# A nanobody against the helical face of a NifU domain protein

The nanobody covered a largely helical surface, rich in aromatic side chains and glutamines, on the NIF system FeS cluster assembly NifU C-terminal domain-containing protein from Chloroflexota. Every structure and binding outcome here was computed with a structure prediction model, and none was measured in the laboratory.

Target sequence: MGDNPPEFPVQEQMEALIGQLDSYISHYHGGGVEMLSFDGHTVRVRLGGACLGCPLSPVTLHGWVEGTIHQFFPNVVVLEEK

Starting nanobody: EVQLVESGGGVVQPGGSLRLSCAASGFDIKYGILSWVRQAPGKGPEWVSWILGLSGPAFYADSVKGRFTISRDNSKNTLYLQMNSLRPEDTALYYCATDVGLDGGFFSSSQGTLVTVSS

Computed backbone of the complex, before any changes:
């Protein structure tokens, strides 16, 4: 019986998740989330700052992005590039 | 106000099938991360499956891979779970959840829908 390879590399899973977060933020709050790199252990992101006129705290945005990633990838280290 | 309402649960025999639905209101599921979670009697919650609302892959717990299919219809703002080849260990309260806010929470319905797999 042959084995099937995994259909979805962890890299593509993280890319899709970050794209989803970016879509949510840009639609409802006017900011953004960009994935800069992911090596399977550490994901580096850049958080689009304020939407113009949006009162979102940078700390609140970082916490939400990290918390959401940890829901699906609990052992991934999330680093924000400034 | 975000609301999620589940339906489609019931009693089935092992090997049977059920289709669960989760109607959402108060937000557009296209922008959400959409999940099914189950809680068996006396156990903690277990994530069953999740799907991205925008477009993209569906994900499954190993215990349900190949038997369950998550889907959504964004035009009806509704999430689905097709459950095939049901086993007694799939018996649980099933509820849907979504991550819709910068407050970091998943929302779930207040009740869920009960699935019982028994002879």
């Amino acid at each position: 019986m042959g084995d099937n390879p995994p259909e979805f590399p962890v890299q593509e899973q993280m890319e899709a998740l970050i794209g989803q977060l970016d879509s949510y933020i840009s639609h409802y709050h006017g900011g953004g989330v960009e994935m800069l790199s992911f090596d399977g252990h550490t994901v580096r992101v850049r958080l689009g700052g304020a939407c113009l006129g949006c009162p979102l705290s940078p700390v609140t945005l970082h916490g939400w992005v990290e918390g959401t990633i940890h829901q699906f990838f609990p052992n991934v280290v999330v680093l924000e590039e400034k | 106000e975000v609301q999620l309402v589940e339906s489609g649960g019931g009693v089935v025999q092992p090997g049977g099938s059920l289709r669960l639905s989760c109607a959402a209101s108060g937000f557009d599921i296209k922008y959400g991360i959409l999940s099914w979670v189950r809680q068996a009697p006396g156990k903690g919650p277990e994530w069953v499956s999740w799907i991205l609302g925008l477009s993209g892959p569906a994900f499954y717990a190993d215990s349900v891979k190949g038997r369950f299919t998550i889907s959504r219809d964004n035009s009806k703002n509704t999430l689905y779970l097709q459950m095939n080849s049901l086993r007694p260990e799939d018996t649980a309260l099933y509820y849907c959840a979504t991550d819709v806010g910068l407050d970091g929470g998943f929302f779930s319905s207040s009740q869920g829908t009960l699935v019982t797999v028994s002879s």

Numbering runs sequentially along each chain, without an antibody scheme, and residues belong to the nanobody unless marked as the target's. At the start, the backbones of K30 and Y31 in the first binding loop (CDR1), and of G53 and L54 in CDR2, formed hydrogen bonds with target Q20. I33 and W50 lay against target F72, while CDR3 reached target Y24, W64 and their neighbors. Each variant was made from, and compared with, the current lead, the best design up to that point.

## CDR1 and CDR3 around target Y24

The substitution D99E lengthened an acidic CDR3 side chain that had hydrogen-bonded to target T68. Predicted binding was essentially unchanged, and the starting design remained the current lead. E99 only grazed target T68 and Q71, which suggested that the lost hydrogen bond had contributed little.

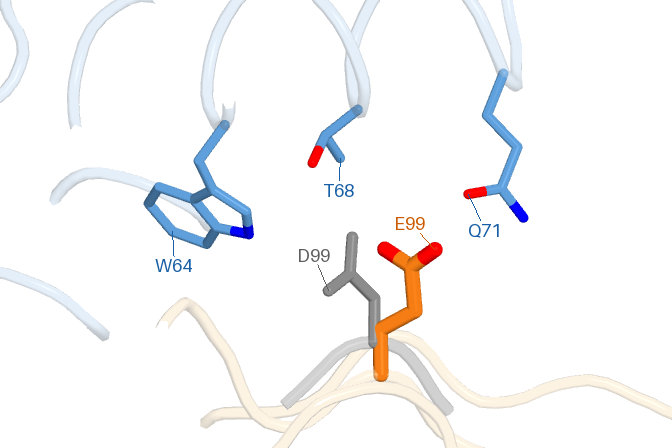
D99E is shown beside target W64, T68 and Q71, with the old side chain in gray, the new one in orange and target residues in blue. The close-ups each come from a single predicted structure, whose polar contacts are dashed; the text goes by what most predictions agree on, which may be fewer bonds.

The next variant combined G32N with V100L. G32 had made faint contact with target Q20, and V100 had formed a backbone hydrogen bond to target Y24. The pair was predicted to improve binding, and this variant became the current lead. N32 brushed target Q20 and Y24, while L100 rested against target Y24 and W64. The longer leucine may have covered more of those aromatic rings, although this comparison could not separate the two substitutions.

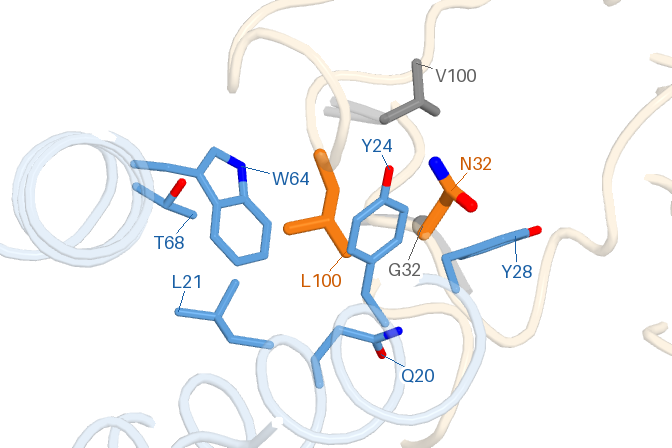
V100L and G32N are shown with target Q20, Y24, W64 and nearby residues.

Y31F removed the hydroxyl from a ring that lay against target S23, H27 and Y28, on a residue whose backbone bonded to target Q20. It was predicted to impair binding and was not kept. F31 retained all of those contacts, so they did not explain the result. Y31 had hydrogen-bonded to target H27 in the starting design, hinting at a use for the hydroxyl, but that bond was not seen in the current lead.

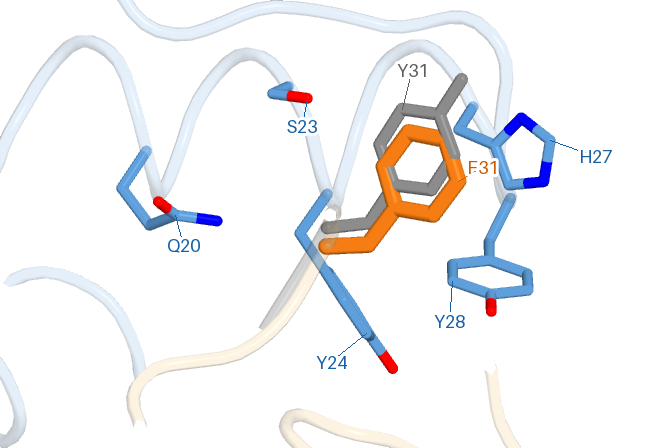
Y31F is shown among target Q20, S23, Y24, H27 and Y28.

## The surface around target Q20 and F72

G53L put a branched side chain on a CDR2 glycine whose backbone hydrogen-bonded to target Q20. The substitution was predicted to impair binding severely, and glycine stayed. The nanobody could no longer be placed reliably on the target. With the backbone so close to the target helix, there was probably no room for leucine, or the turn needed a conformation that glycine adopts more easily.

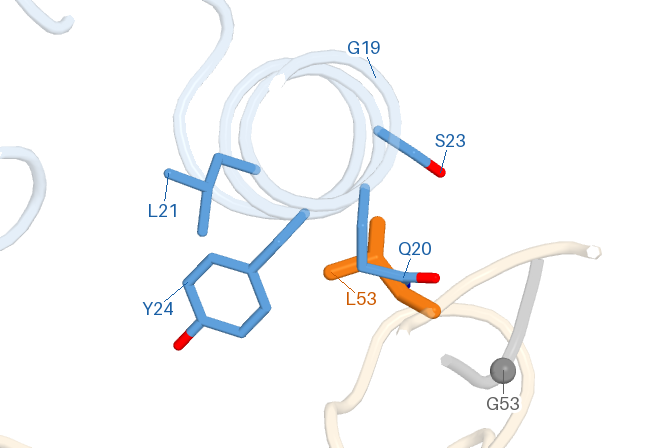
G53L is overlaid on the earlier design's pose, near target G19, Q20 and S23.

Y31N and D99L were made together. Y31 had contacted target S23, H27 and Y28 alongside its backbone bond to target Q20, and D99 in this lead hydrogen-bonded to target Q71. A large impairment of binding was predicted, so neither was carried forward. The modelled complex was too uncertain to yield contacts. Losing the aromatic ring was a plausible cause, but so was placing leucine beside a polar partner.

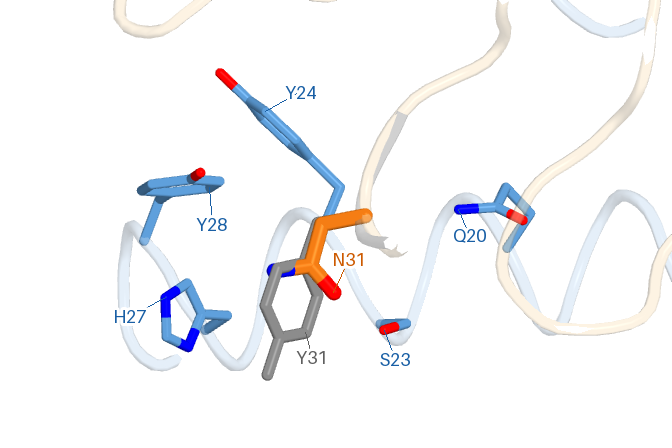
Y31N is overlaid on the earlier design's pose, with target Q20, S23, H27 and Y28.

At the base of CDR2, W50M exchanged the indole resting on target F72 for a flexible thioether chain. This was predicted to impair binding greatly, and the lead kept its tryptophan. No dependable binding arrangement emerged. Methionine is hydrophobic, but it presumably could not replace a broad, rigid ring against the target's phenylalanine.

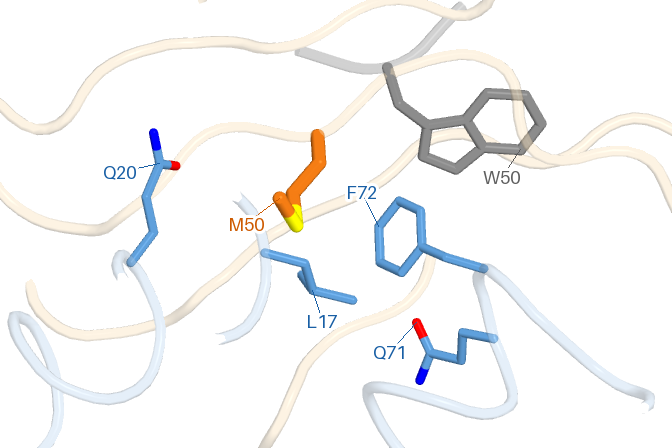
W50M is shown with target L17, Q20, Q71 and F72.

W50I replaced the same partner of target F72 with a compact, β-branched side chain. Isoleucine was also predicted to impair binding severely and was dropped. Again the nanobody's placement was uncertain. Taken together, the two variants suggested that position 50 needed tryptophan's size or aromatic shape, whether to meet the target or to support the neighboring loops.

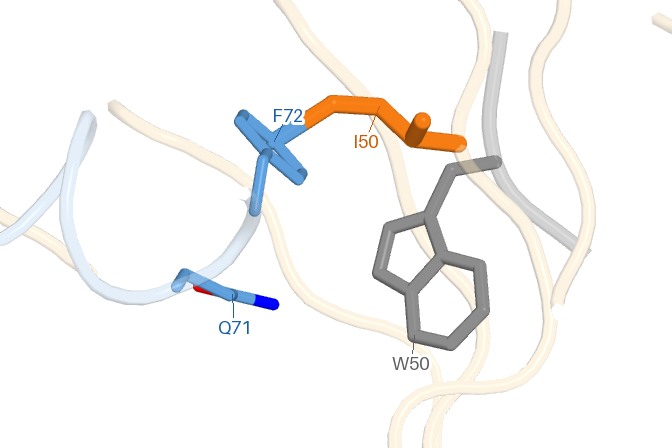
W50I is shown next to target Q71 and F72.

## The tips of CDR2 and CDR3

L102Y introduced a large aromatic ring at a CDR3 position that, in the current lead, made a backbone hydrogen bond to target Y24. It was predicted to impair binding sharply, leaving the lead unchanged. No trustworthy contacts could be read from the model. Tyrosine may have been too long, or too polar at its tip, for the space around target Y24 and W64.

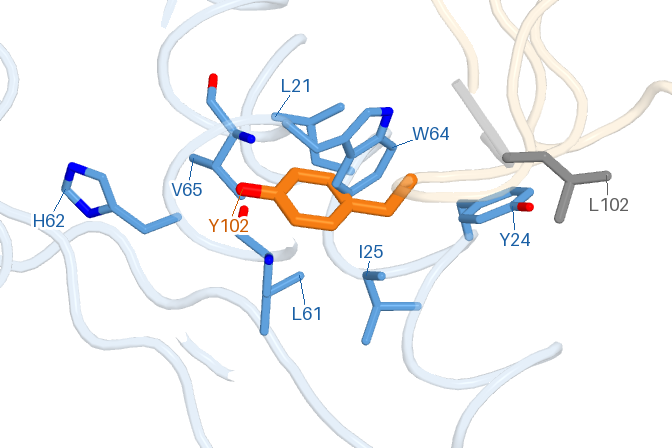
L102Y is overlaid on the earlier design's pose, among target Y24, I25, L61 and W64.

Another variant paired L54H with L100M. The backbone of L54 had bonded to target Q20, and L100 had leaned on target Y24 and W64. Together they were predicted to impair binding, and both leucines were retained. H54 preserved the backbone bond and L102 gained contact with target L61, but M100 only skimmed target Y24. Poorer packing at position 100 offered one explanation, though a cost from the more polar histidine could not be excluded.

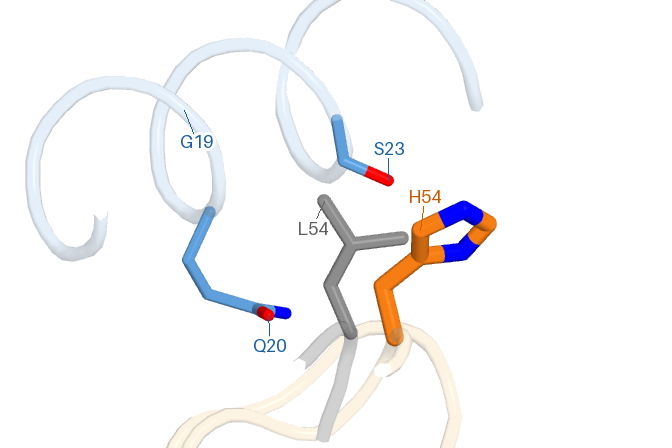
L54H is shown beside target G19, Q20 and S23.

S55V replaced a small polar CDR2 residue that lay just within reach of target A16 and Q20. Valine was predicted to impair binding and was not adopted. It did settle against target A16, so the contacts alone did not account for the loss. A β-branched residue may have suited this glycine-rich turn less well than serine.

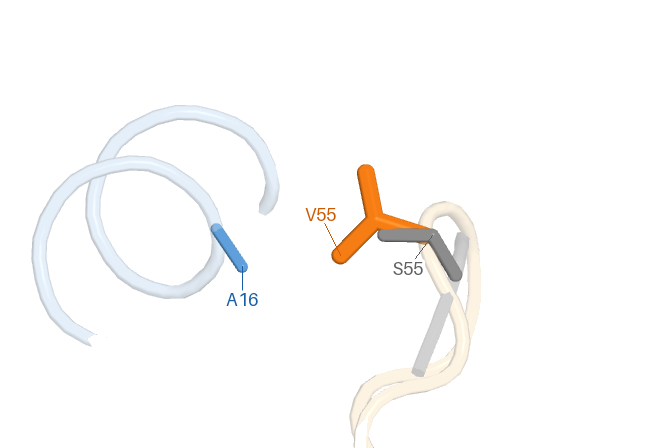
S55V is shown with target A16.

G104D added a charged side chain to a CDR3 glycine that had no consistent contact with the target. The variant was predicted to impair binding heavily and was set aside. Its position on the target could not be established. The effect may have been indirect, since a glycine can let a loop bend so that other residues reach their partners. An unfavorable charge near the interface was also possible.

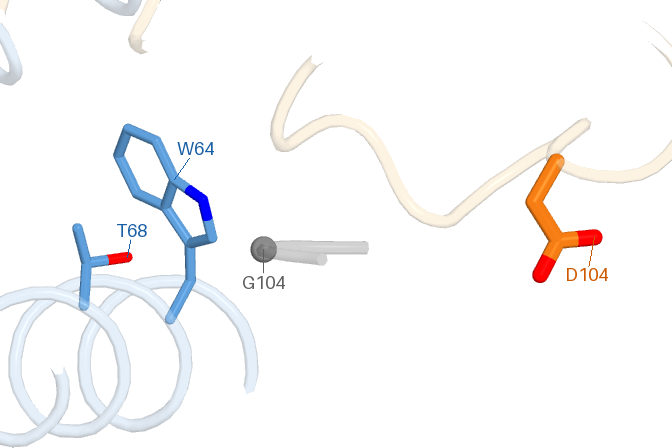
G104D is overlaid on the earlier design's pose, near target W64 and T68.

L102P placed a proline where leucine had made its backbone hydrogen bond to target Y24. This substitution was predicted to improve binding, and the variant became the current lead. P102 nestled against target Y24, I25, L56 and W64. In CDR1, N32 gained a backbone bond to target Q20 and contact with target Y24, while I33 came to rest on target Q20. Proline's compact ring probably fitted the hydrophobic patch while restraining the loop, which may have seated the whole nanobody better.

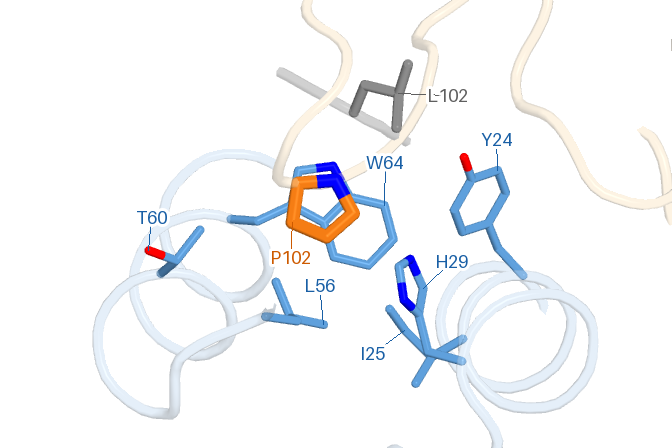
L102P is shown among target Y24, I25, H29, L56, T60 and W64.

P102V exchanged that ring, with its contacts to target Y24, I25, L56 and W64, for an open side chain of similar size. It was predicted to impair binding drastically, so proline stayed. The model gave no reliable arrangement of the two proteins. Because valine is also small and nonpolar, proline's advantage seemed to lie in its shape or its hold on the backbone.

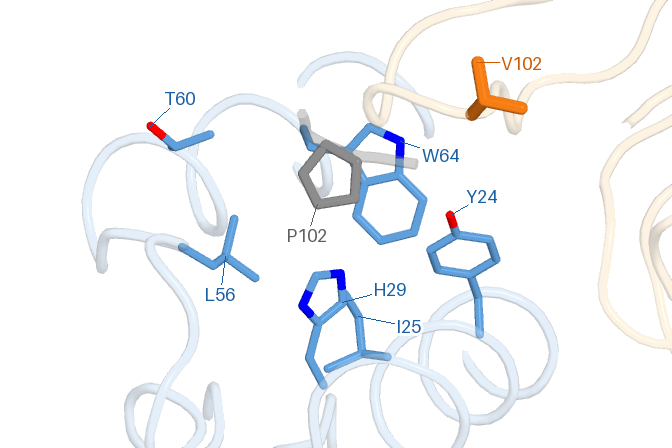
P102V is overlaid on the earlier design's pose, with target Y24, I25, L56 and W64.

## Across the interface, from target F8 to W64

P57V changed a CDR2 proline that sat against target F8 and A16. The substitution was predicted to improve binding and was carried into the current lead. V57 kept both contacts and added target Q13, and nearby F59 reached target F73, although D99 lost a hydrogen bond it had by then formed with target W64. Valine probably let this strand lie more fully against the target. The same exchange thus had opposite predicted effects at positions 57 and 102.

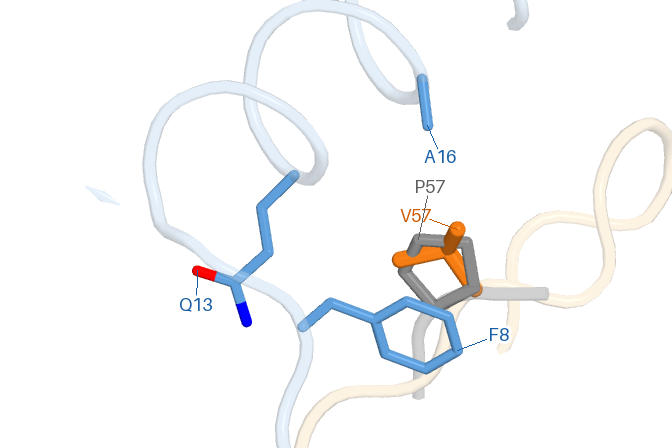
P57V is shown with target F8, Q13 and A16.

N32G restored the starting glycine at a position whose backbone now hydrogen-bonded to target Q20. The reversion was predicted to impair binding, and asparagine was kept. G32 made the same bond, leaving no explanation in the contacts; perhaps glycine left CDR1 too flexible. This variant isolated a benefit of N32 in the current lead, without settling how much V100L had contributed earlier.

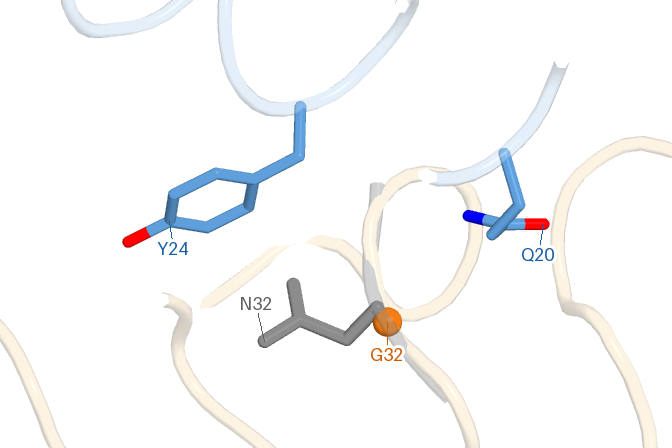
N32G is shown beside target Q20 and Y24.

G101Q added a long polar side chain where glycine had made only slight contact with target Y24 and W64. It was predicted to leave binding about the same, and the lead did not change. Q101 lay against target Y24, D99 bonded to target Q71, and the L100 backbone switched its hydrogen bond from target Y24 to target W64. Meanwhile, Y31 lost its bond to target H27, and P102 lost contact with target I25. The gains and losses appeared to cancel.

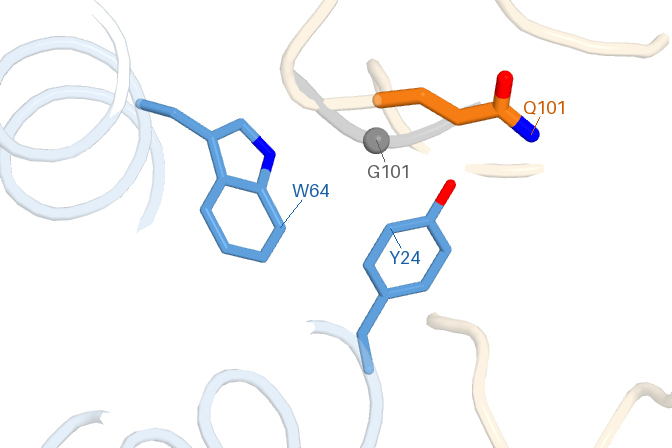
G101Q is shown with target Y24 and W64.

Y31S and P102F removed an aromatic ring from CDR1 and added one to CDR3. Y31 had contacted target S23, H27 and Y28, with hydrogen bonds to target H27 and, through its backbone, target Q20. P102 had touched target Y24, I25, L56 and W64. The combination was predicted to impair binding severely and was discarded. S31 made only glancing contact with target Q20, Y24 and H27. F102 met target H29, L56, L61 and W64, and D103 bonded to target H29. These contacts apparently could not offset the loss of the tyrosine, the proline or both.

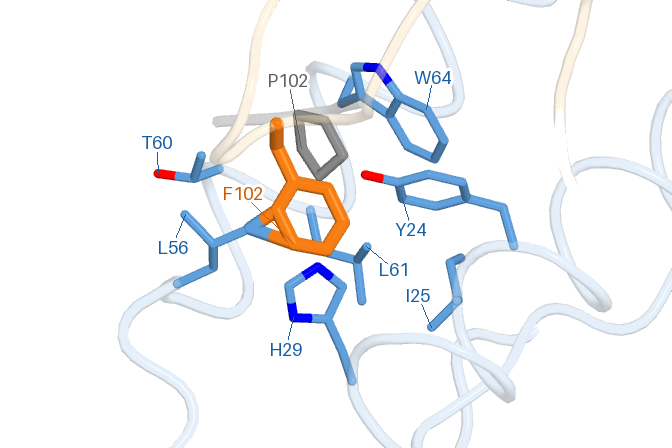
P102F is shown among target Y24, I25, H29, L56, L61 and W64.

F59L put a smaller aliphatic side chain in place of a ring that spanned target Q13, F72 and F73. Leucine was predicted to impair binding, so phenylalanine remained. L59 kept only the contact with target F72, and N32 lost its backbone bond to target Q20. The ring's greater reach was probably needed to bridge this patch.

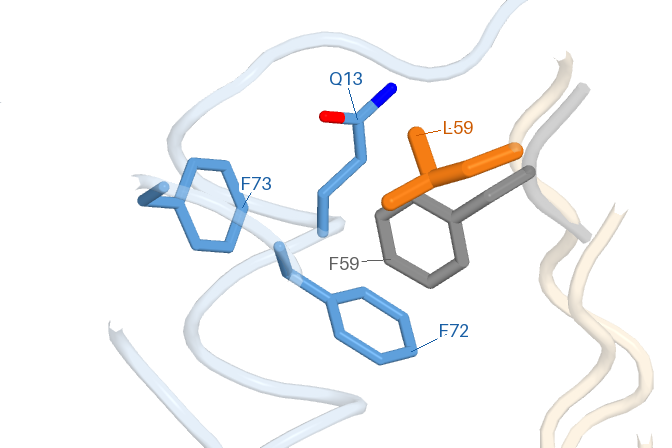
F59L is shown with target Q13, F72 and F73.

## The whole interface

The best design carried G32N, P57V, V100L and L102P. Together these substitutions were predicted to improve binding greatly over the starting nanobody, and the interface was modelled with confidence.

Final nanobody: EVQLVESGGGVVQPGGSLRLSCAASGFDIKYNILSWVRQAPGKGPEWVSWILGLSGVAFYADSVKGRFTISRDNSKNTLYLQMNSLRPEDTALYYCATDLGPDGGFFSSSQGTLVTVSS

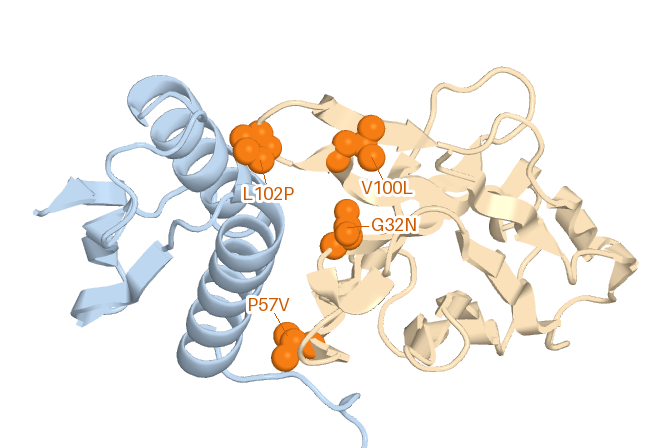
The final complex is shown with the target in pale blue, the nanobody in pale orange and the side chains that differ from the start as orange spheres.

The predictions favored a binder that surrounded target Q20 with backbone hydrogen bonds, from K30, Y31, N32, G53 and L54. In these loops they preferred glycine at 53, asparagine over glycine at 32, and serine over valine at 55. Position 31 did best with tyrosine, hydroxyl included, against target S23, H27 and Y28.

On either side, they favored nonpolar side chains of particular shapes. Aromatic W50 and F59 joined I33 around target F72, L52 covered target A16 and L17, and valine at 57 met target F8, Q13 and A16. In CDR3, proline at 102 suited the patch formed by target Y24, I25, L56 and W64. Leucine was retained at 100, though its contribution was never isolated, while glutamate at 99 and glutamine at 101 were tolerated without predicted gain.

The predictions argued against trading the rings at 50 and 59 for smaller nonaromatic side chains, adding bulk at 53, replacing P102, or putting aspartate at 104. Several unfavorable changes kept their contacts or involved a residue with none, so preserving loop shape appeared to matter alongside covering the target's surface.